User: What surface does this nanobody cover on its target, a bacterial MmcQ/YjbR family DNA-binding protein?

Target: MDLETIRDFALSFKESSEGFPFDSDTLVFKVAGKMFLLVSLEYNPIKMSLKHLPEKGLDYREQYSSVEGAYHMNKTHWSSVVLDGSIDWETLRSWIQDSHDLVVSSLPKYKQKELRGDA

Starting binder: QVQLVESGGGSVQAGGSLRLSCAASGYTDNIQFMAWFRQAPGKGDERVAVILVELGLTNYADSVKGRFTISQDNAKNTVYLQMNSLKPEDTALYYCASITYSNGGFDYDNWGQGTQVTVSS

Predicted complex (target, then binder):
Amino acid sequence: MDLETIRDFALSFKESSEGFPFDSDTLVFKVAGKMFLLVSLEYNPIKMSLKHLPEKGLDYREQYSSVEGAYHMNKTHWSSVVLDGSIDWETLRSWIQDSHDLVVSSLPKYKQKELRGDA
Amino acid sequence: QVQLVESGGGSVQAGGSLRLSCAASGYTDNIQFMAWFRQAPGKGDERVAVILVELGLTNYADSVKGRFTISQDNAKNTVYLQMNSLKPEDTALYYCASITYSNGGFDYDNWGQGTQVTVSS
């Protein structure tokens, strides 16, 4: 699992973008301006943080030792994943998809329709 | 829109401390990042600290690491800059800025007017 695979998938979403708003080591992905994925490049293996419903975060952490609650202020909805190869890409891809979808659901309804292609 | 108003500036002797506040109003739920910048006379702007509001992640310019701390009180929509061990070279106009989610990029889209900090030797 490498950074380029993650970047390619994250940038495949409509109105997605990437940037380094903090430093050169924290890659942030947004959809329609709202963050749905962070990649912390300062670690080896790299870490990926994503958004989820609280119960999903509990499930991930119970099932995988490479997953922990992310960031002191919002670990109920964010988890960090050490990309050490213990979790396959299809699983990680589904979690990125779910994070994107959760963030999209928080956008104004007109934007949600636009992103779904209902326009 | 988001409006940003700074306070807490003033004059202090070298080695002293000050705490700046940046109060946000308007559509504050849209704010993703808050930052402190400074502009010294005859110099360009420098971002000294930044915080990702939702997660509390922070970063600092090398020139202020270990001396300055950015923090937030989300109930008050306020971000703080605690400045310790102040040096004459910290003298500047300090101002805050924000990035909102309605901006699809990573450019700062709201700016405060600033508060002056003067550090005498």

Model: It covers several strands and their adjoining loops. The target's Pro21, Phe22, Met35, Tyr71 and Trp78 offer nonpolar surface, while its Lys30, Lys34 and Lys51 add positive charge. Numbering is sequential along each chain, not by an antibody scheme. All structures and binding effects here are computed, not measured.

User: Can a binder with p.Leu57Phe, p.Asn59Gln and p.Phe106Gln out-bind the starting design?

Model: No, it is predicted to fall far short. Originally, binder Leu57 and Asn59 meet target Phe22, and binder Phe106 lies across target Glu18, Gly19, Pro21, Val28 and Lys30. The variant cannot be placed reliably, and no single substitution can be blamed. The starting design remains the parent, meaning the best so far, on which each step builds.

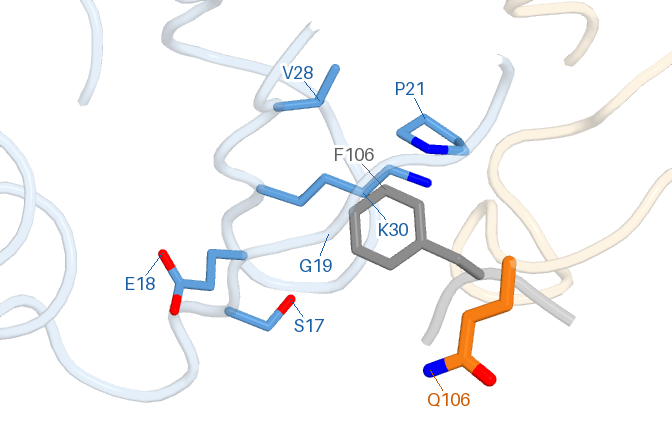
Binder p.Phe106Gln near target Pro21, Val28 and Lys30, with the old side chain gray, the new one orange and target residues blue. Dashes in these pictures mark polar contacts in a single prediction; the discussion ignores those that don't recur across predictions.

User: Would p.Val50Lys leave the nanobody binding any differently from the parent?

Model: Yes, far more weakly, by prediction. Binder Val50 in CDR2 rests against target Phe22, whereas the lysine variant has no dependable docking arrangement. Burying a charge beside that ring is probably costly.

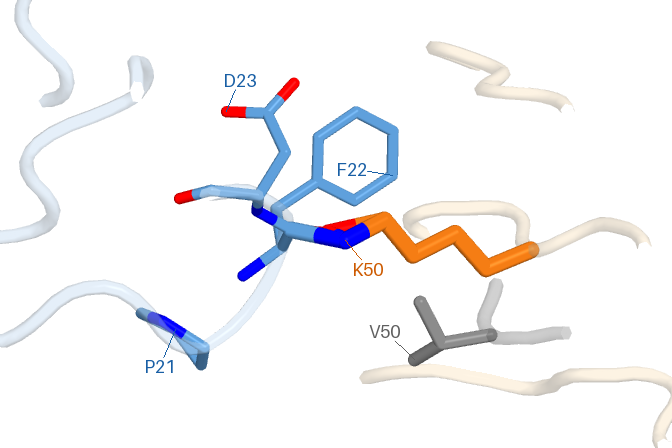
Binder p.Val50Lys near target Pro21, Phe22 and Asp23.

User: If p.Phe33Pro went in, would the complex be more or less stable?

Model: Much less stable, as modelled. Binder Phe33 in CDR1 touches target Pro21 and Phe22; proline reaches only Pro21. Neighbouring binder Gln32 also loses its hydrogen bond to target Lys30, suggesting a disturbed loop.

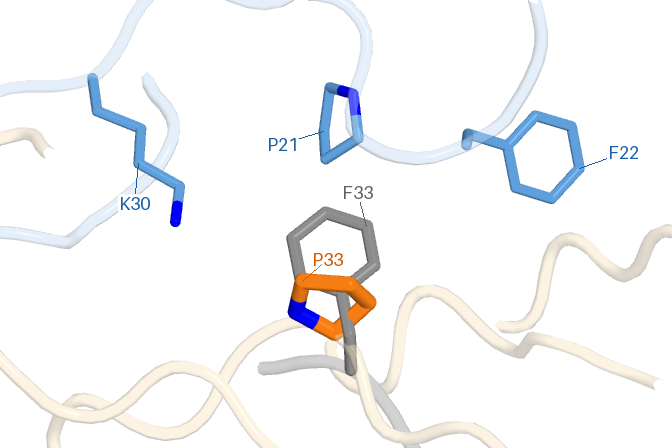
Binder p.Phe33Pro near target Pro21, Phe22 and Lys30.

User: How would p.Tyr101Thr change the interaction?

Model: It is predicted to strengthen it, so this variant becomes the parent. In CDR3, tyrosine leans on target Lys34, while threonine meets both Gly33 and Lys34. A short, branched side chain may fit this turn more snugly. Binder Leu55 meanwhile loses touch with target Tyr71.

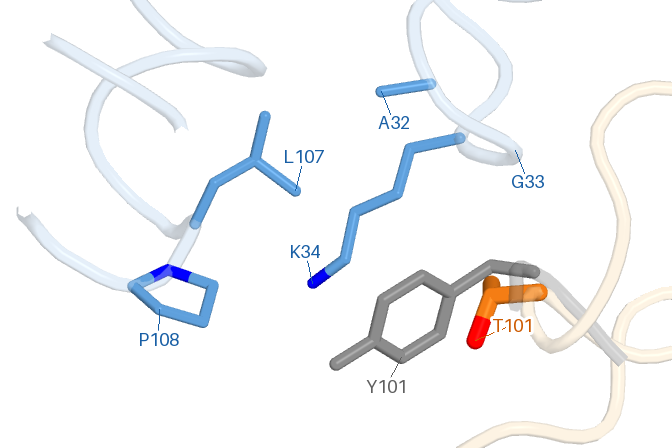
Binder p.Tyr101Thr near target Ala32, Gly33 and Lys34.

User: Does p.Gly105Glu compromise recognition of the target?

Model: No, predicted recognition is essentially unaffected, and the parent keeps glycine. Either residue at this CDR3 position hydrogen-bonds to target Lys30 through its backbone, and the added carboxylate finds no partner.

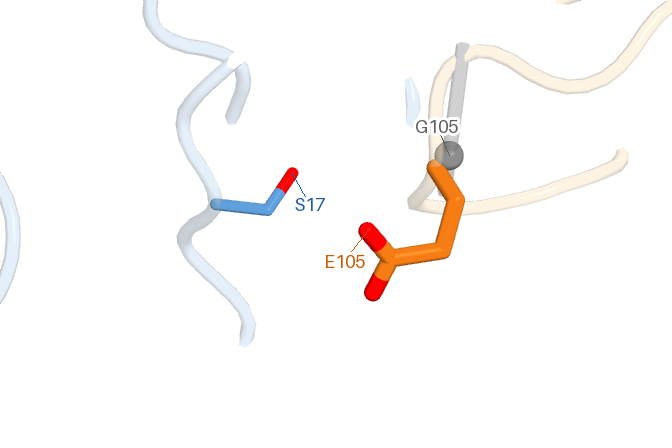
Binder p.Gly105Glu near target Ser17.

User: Can the p.Thr101Leu variant out-bind the parent?

Model: No, it falls short in the prediction. Leucine touches target Gly33 and Lys34 just as threonine does, so the contacts don't explain the drop.

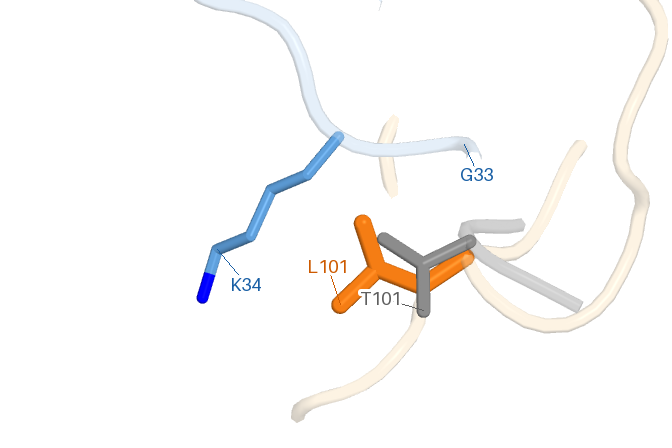
Binder p.Thr101Leu near target Gly33 and Lys34.

User: Would the nanobody bind any differently with p.Glu54Arg?

Model: Yes, it is expected to bind far more weakly. Binder Glu54 in CDR2 forms a salt bridge with target Lys51, hydrogen-bonds to Asn74 and Trp78, and lies against the Trp78 ring. Arginine makes no lasting contact, plausibly because the lysine repels it.

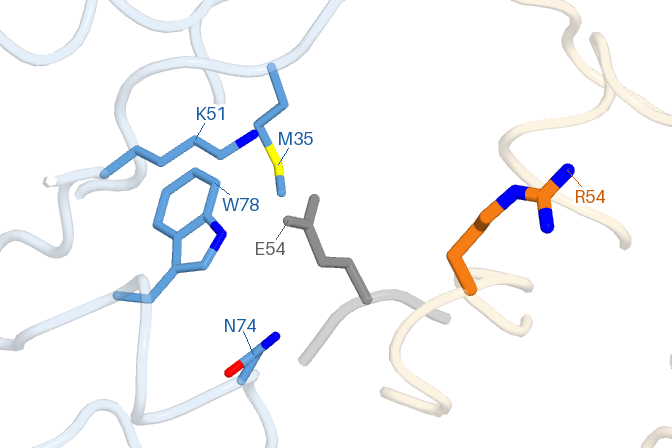
Binder p.Glu54Arg near target Lys51, Asn74 and Trp78.

User: With p.Asn59Trp, would the complex be more or less stable?

Model: More stable, by computation, and the substitution joins Thr101 in the parent. Asparagine at this CDR2 position touches target Phe22 and hydrogen-bonds to its backbone. Tryptophan trades that bond for one to target Asp23 and covers both residues, so its broad ring probably buries more of the loop. Binder Leu55 also regains target Tyr71.

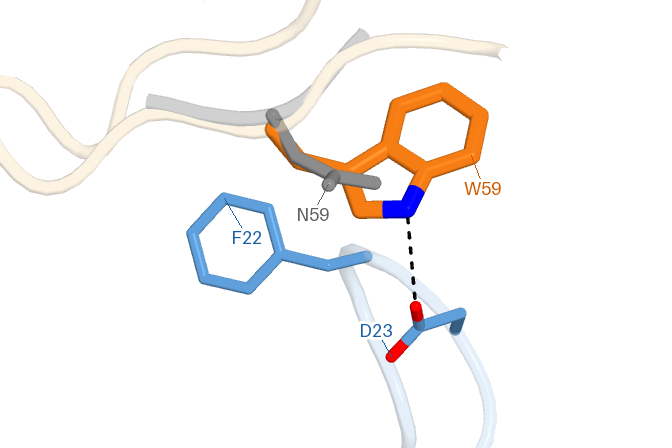
Binder p.Asn59Trp near target Phe22 and Asp23.

User: What would p.Leu55Phe do to the interaction?

Model: It would weaken it, the prediction says. This CDR2 residue keeps target Met35 and Trp78 but exchanges Tyr71 for Met73. Binder Leu57 shifts from target Tyr71 to His72, and binder Glu54 loses its bonds to target Lys51 and Trp78. The ring seems to displace its neighbours, outweighing a new backbone bond from binder Asn103 to target Lys30.

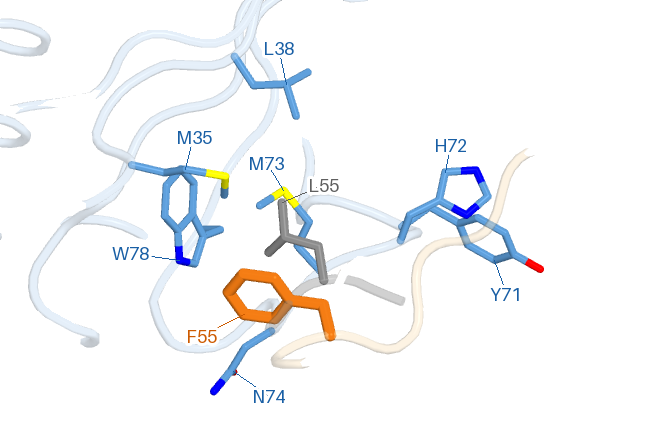
Binder p.Leu55Phe near target Met35, Tyr71, Met73 and Trp78.

User: Do p.Leu55Pro, p.Gly105Thr and p.Tyr108Phe together compromise recognition?

Model: Yes, predicted recognition suffers badly. Binder Pro55 also swaps target Tyr71 for Met73, and binder Glu54 loses the same bonds. Binder Thr105 retains the backbone bond to target Lys30, while position 108 in CDR3 gives up a glancing contact with target Pro21. The CDR2 disturbance may matter most, but it isn't isolated.

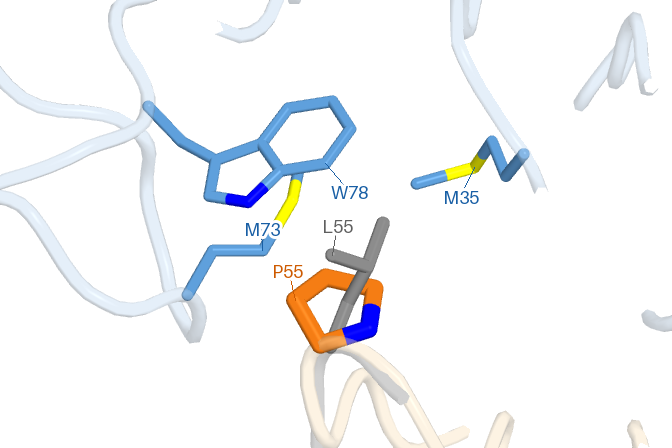
Binder p.Leu55Pro near target Met35, Met73 and Trp78, with the old binder overlaid on the new pose.

User: Can a variant with p.Leu55Phe, p.Thr101Ser and p.Gly105Ala out-bind the parent?

Model: No, its computed binding falls far short. Binder Phe55 brings the same losses as before, Ser101 only grazes target Ala32 and Gly33, and binder Ala105 lacks the bond to target Lys30. The drop exceeds that of p.Leu55Phe alone, suggesting an added cost from the CDR3 pair.

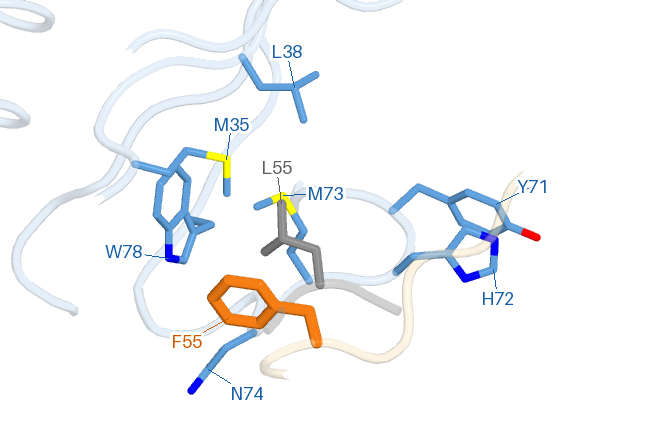
Binder p.Leu55Phe amid target Met35, Leu38, Met73 and Trp78.

User: Would p.Trp59Asn, p.Thr101His and p.Asn103Thr leave binding any different?

Model: Yes, far weaker in the model. Restoring binder Asn59 recovers the bond to the backbone of target Phe22 but surrenders Asp23. Binder His101 still meets target Gly33 and Lys34, and CDR3 position 103 stays marginal. Undoing the tryptophan probably contributes, though the shares are unknown.

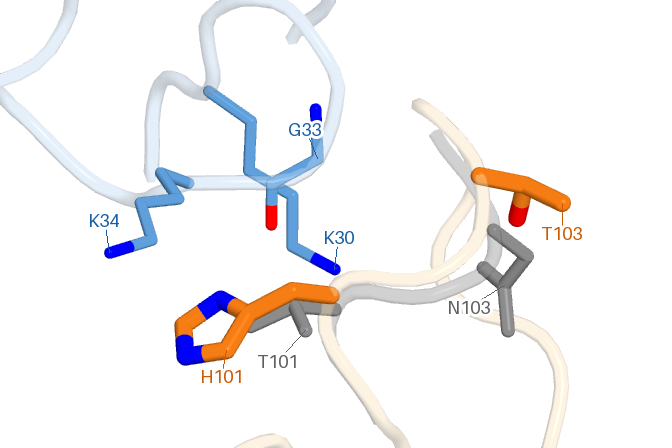
Binder p.Thr101His and p.Asn103Thr near target Lys30, Gly33 and Lys34.

User: If p.Leu52Thr, p.Leu55Lys and p.Gly56Arg went in, would the complex be more or less stable?

Model: Far less stable, by prediction, with no trustworthy placement. In the parent, both leucines touch target Met35, and binder Gly56 skims target Met73. Exchanging nonpolar CDR2 surface for polar and positive groups probably suits this greasy patch poorly.

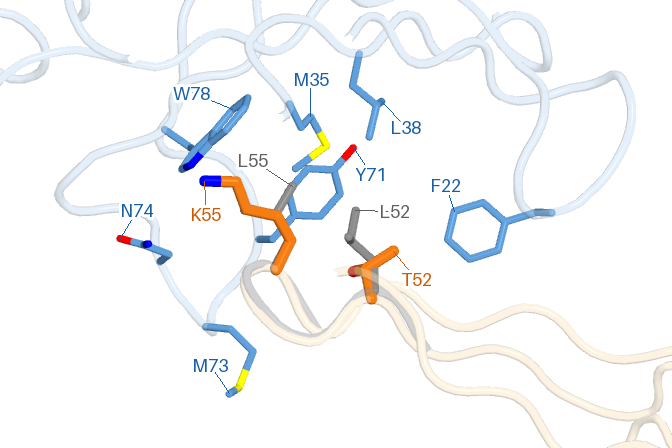
Binder p.Leu55Lys and p.Leu52Thr near target Phe22, Met35 and Trp78, with the variant overlaid on the earlier pose.

User: How would p.Leu55Tyr, p.Asn103Ile and p.Gly105Ala change the interaction?

Model: They are expected to weaken it greatly. Binder Tyr55 meets target Met73 instead of Tyr71, and binder Glu54 again loses its bonds to target Lys51 and Trp78. Binder Ile103 finds no steady partner, and Ala105 merely brushes target Lys30. A new bond from binder Tyr108 to the backbone of target Pro21 apparently cannot compensate.

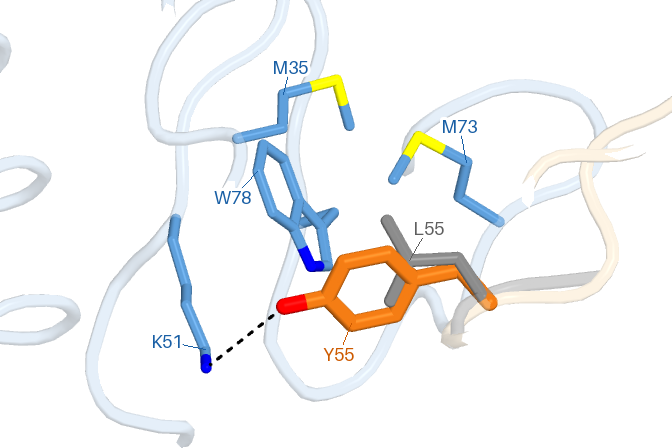
Binder p.Leu55Tyr near target Met35, Lys51, Met73 and Trp78, with the old binder overlaid on the new pose.

User: Do p.Leu57Phe, p.Asn103His and p.Tyr108Ala compromise recognition?

Model: Yes, severely, as computed. Binder Phe57 keeps target Phe22 but leaves Tyr71 for Thr26. Binder Gln32 loses its bonds to target Lys30 and Gly33, and binder Leu55 leaves target Met35. The two CDR3 positions have little contact to lose, which points toward position 57 without proving it.

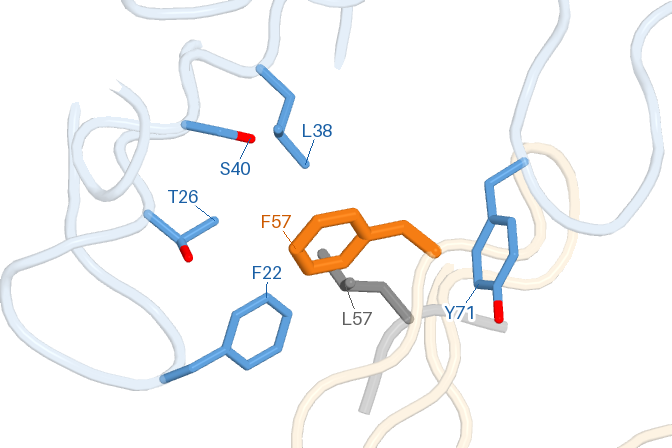
Binder p.Leu57Phe near target Phe22, Thr26 and Tyr71.

User: Can the p.Leu52Trp variant out-bind the parent?

Model: No, it is predicted to fall far short. Tryptophan keeps leucine's contacts with target Phe22 and Met35 and adds Val28. However, binder Leu55 and Leu57 both lose target Tyr71, and binder Glu54 loses its hydrogen bond to target Trp78. The extra bulk may prop CDR2 away from the surface.

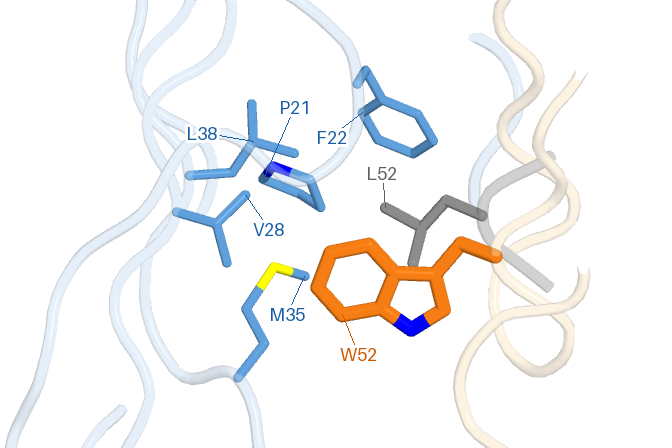
Binder p.Leu52Trp near target Phe22, Val28 and Met35.

User: Would p.Gln32Ser, p.Thr100Ser and p.Gly104Pro leave binding any different?

Model: Yes, predicted binding is stronger, and all three enter the parent. Binder Ser32 nestles against target Gly33, replacing glutamine's hydrogen bonds, while binder Ser100 drops a faint contact with target Lys30. Binder Pro104 keeps glycine's backbone bond to target Ser17 and may stiffen CDR3, where Asn103 gains a backbone bond to target Lys30. Binder Glu54 trades its bonds to target Lys51 and Trp78 for a salt bridge with Lys34, and binder Leu52 leaves target Phe22. The credit belongs to the combination.

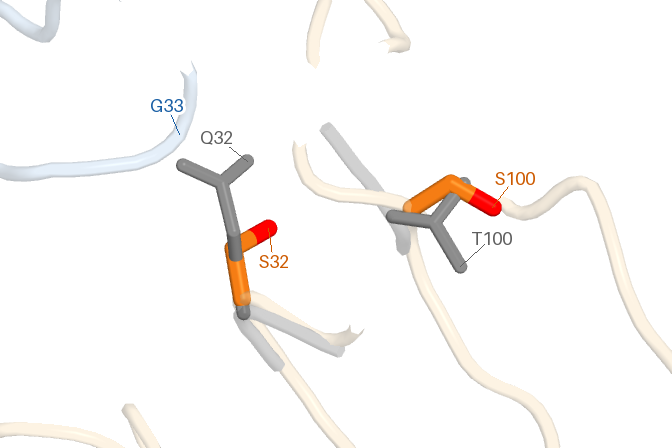
Binder p.Gln32Ser and p.Thr100Ser near target Gly33, with the old binder overlaid on the new pose.

User: Would p.Phe33Met make the complex more or less stable?

Model: Much less stable, in the prediction. Methionine keeps target Pro21 but exchanges Phe22 for Met35. Binder Leu52 and Leu55 gain contacts, yet binder Ser32 and Thr101 both lose target Gly33. As with proline, the missing aromatic contact with Phe22 is a likely cause.

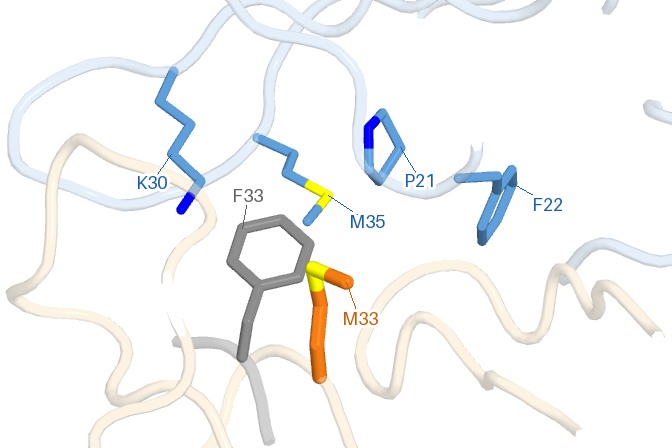
Binder p.Phe33Met near target Pro21, Phe22 and Met35.

User: How would p.Gly105Lys change the interaction?

Model: It is predicted to weaken it sharply. The backbone bond to target Lys30 survives, but binder Ser32 leaves target Gly33, and binder Glu54 returns from target Lys34 to Lys51. Since an earlier parent tolerates glutamate here, positive charge near Lys30 is a likelier problem than size alone.

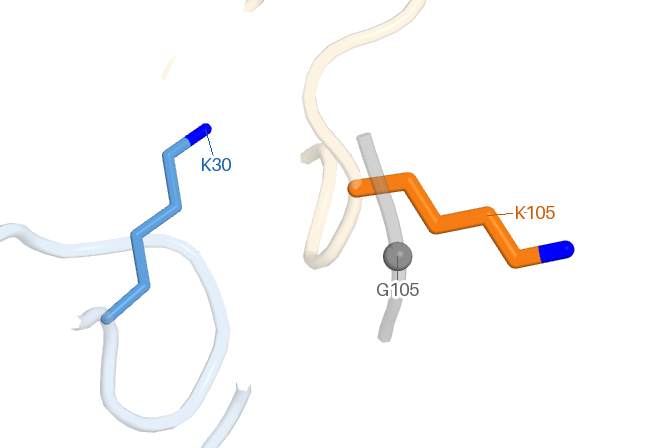
Binder p.Gly105Lys near target Lys30.

User: Which design comes out best overall?

Model: The one carrying p.Gln32Ser, p.Asn59Trp, p.Thr100Ser, p.Tyr101Thr and p.Gly104Pro. It is predicted to bind far better than the starting design, with a confidently modelled interface.

Final binder: QVQLVESGGGSVQAGGSLRLSCAASGYTDNISFMAWFRQAPGKGDERVAVILVELGLTWYADSVKGRFTISQDNAKNTVYLQMNSLKPEDTALYYCASISTSNPGFDYDNWGQGTQVTVSS

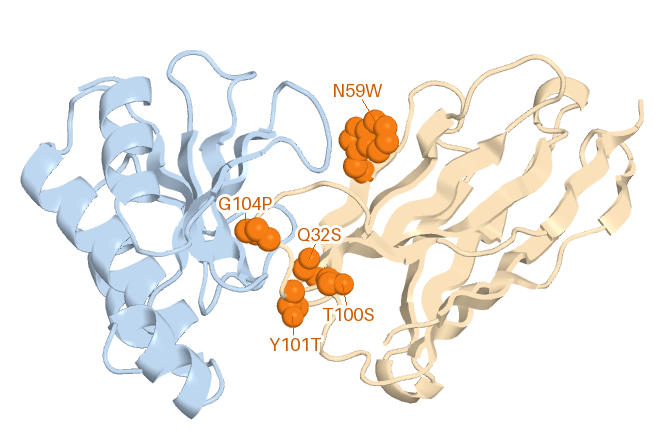
The whole final complex, with the target pale blue, the binder pale orange and side chains that differ from the start as orange spheres.

User: What does this target want from a binder?

Model: The predictions favor a nonpolar cradle around target Phe22, built from binder Phe33, Val50, Leu57 and Trp59, with the tryptophan extending over target Asp23. Binder Arg47, in the framework, hydrogen-bonds to that loop's backbone, and binder Phe106 covers the adjacent strands, though neither is tested alone.

Toward target Met35 and Trp78, they favor leucines at binder positions 52 and 55, with an acidic residue at 54 within reach of a target lysine. Beside target Gly33, compact threonine is preferred at binder position 101. Binder Ser32, Ser100 and Pro104 are favored as a set, with the CDR3 backbone bonding to target Ser17 and Lys30.

In the binder, the predictions argue against positive charge at 50, 54 or 105, removing the aromatic ring at 33, and bulky rings at 52 or 55, where new contacts come at the expense of neighbouring ones.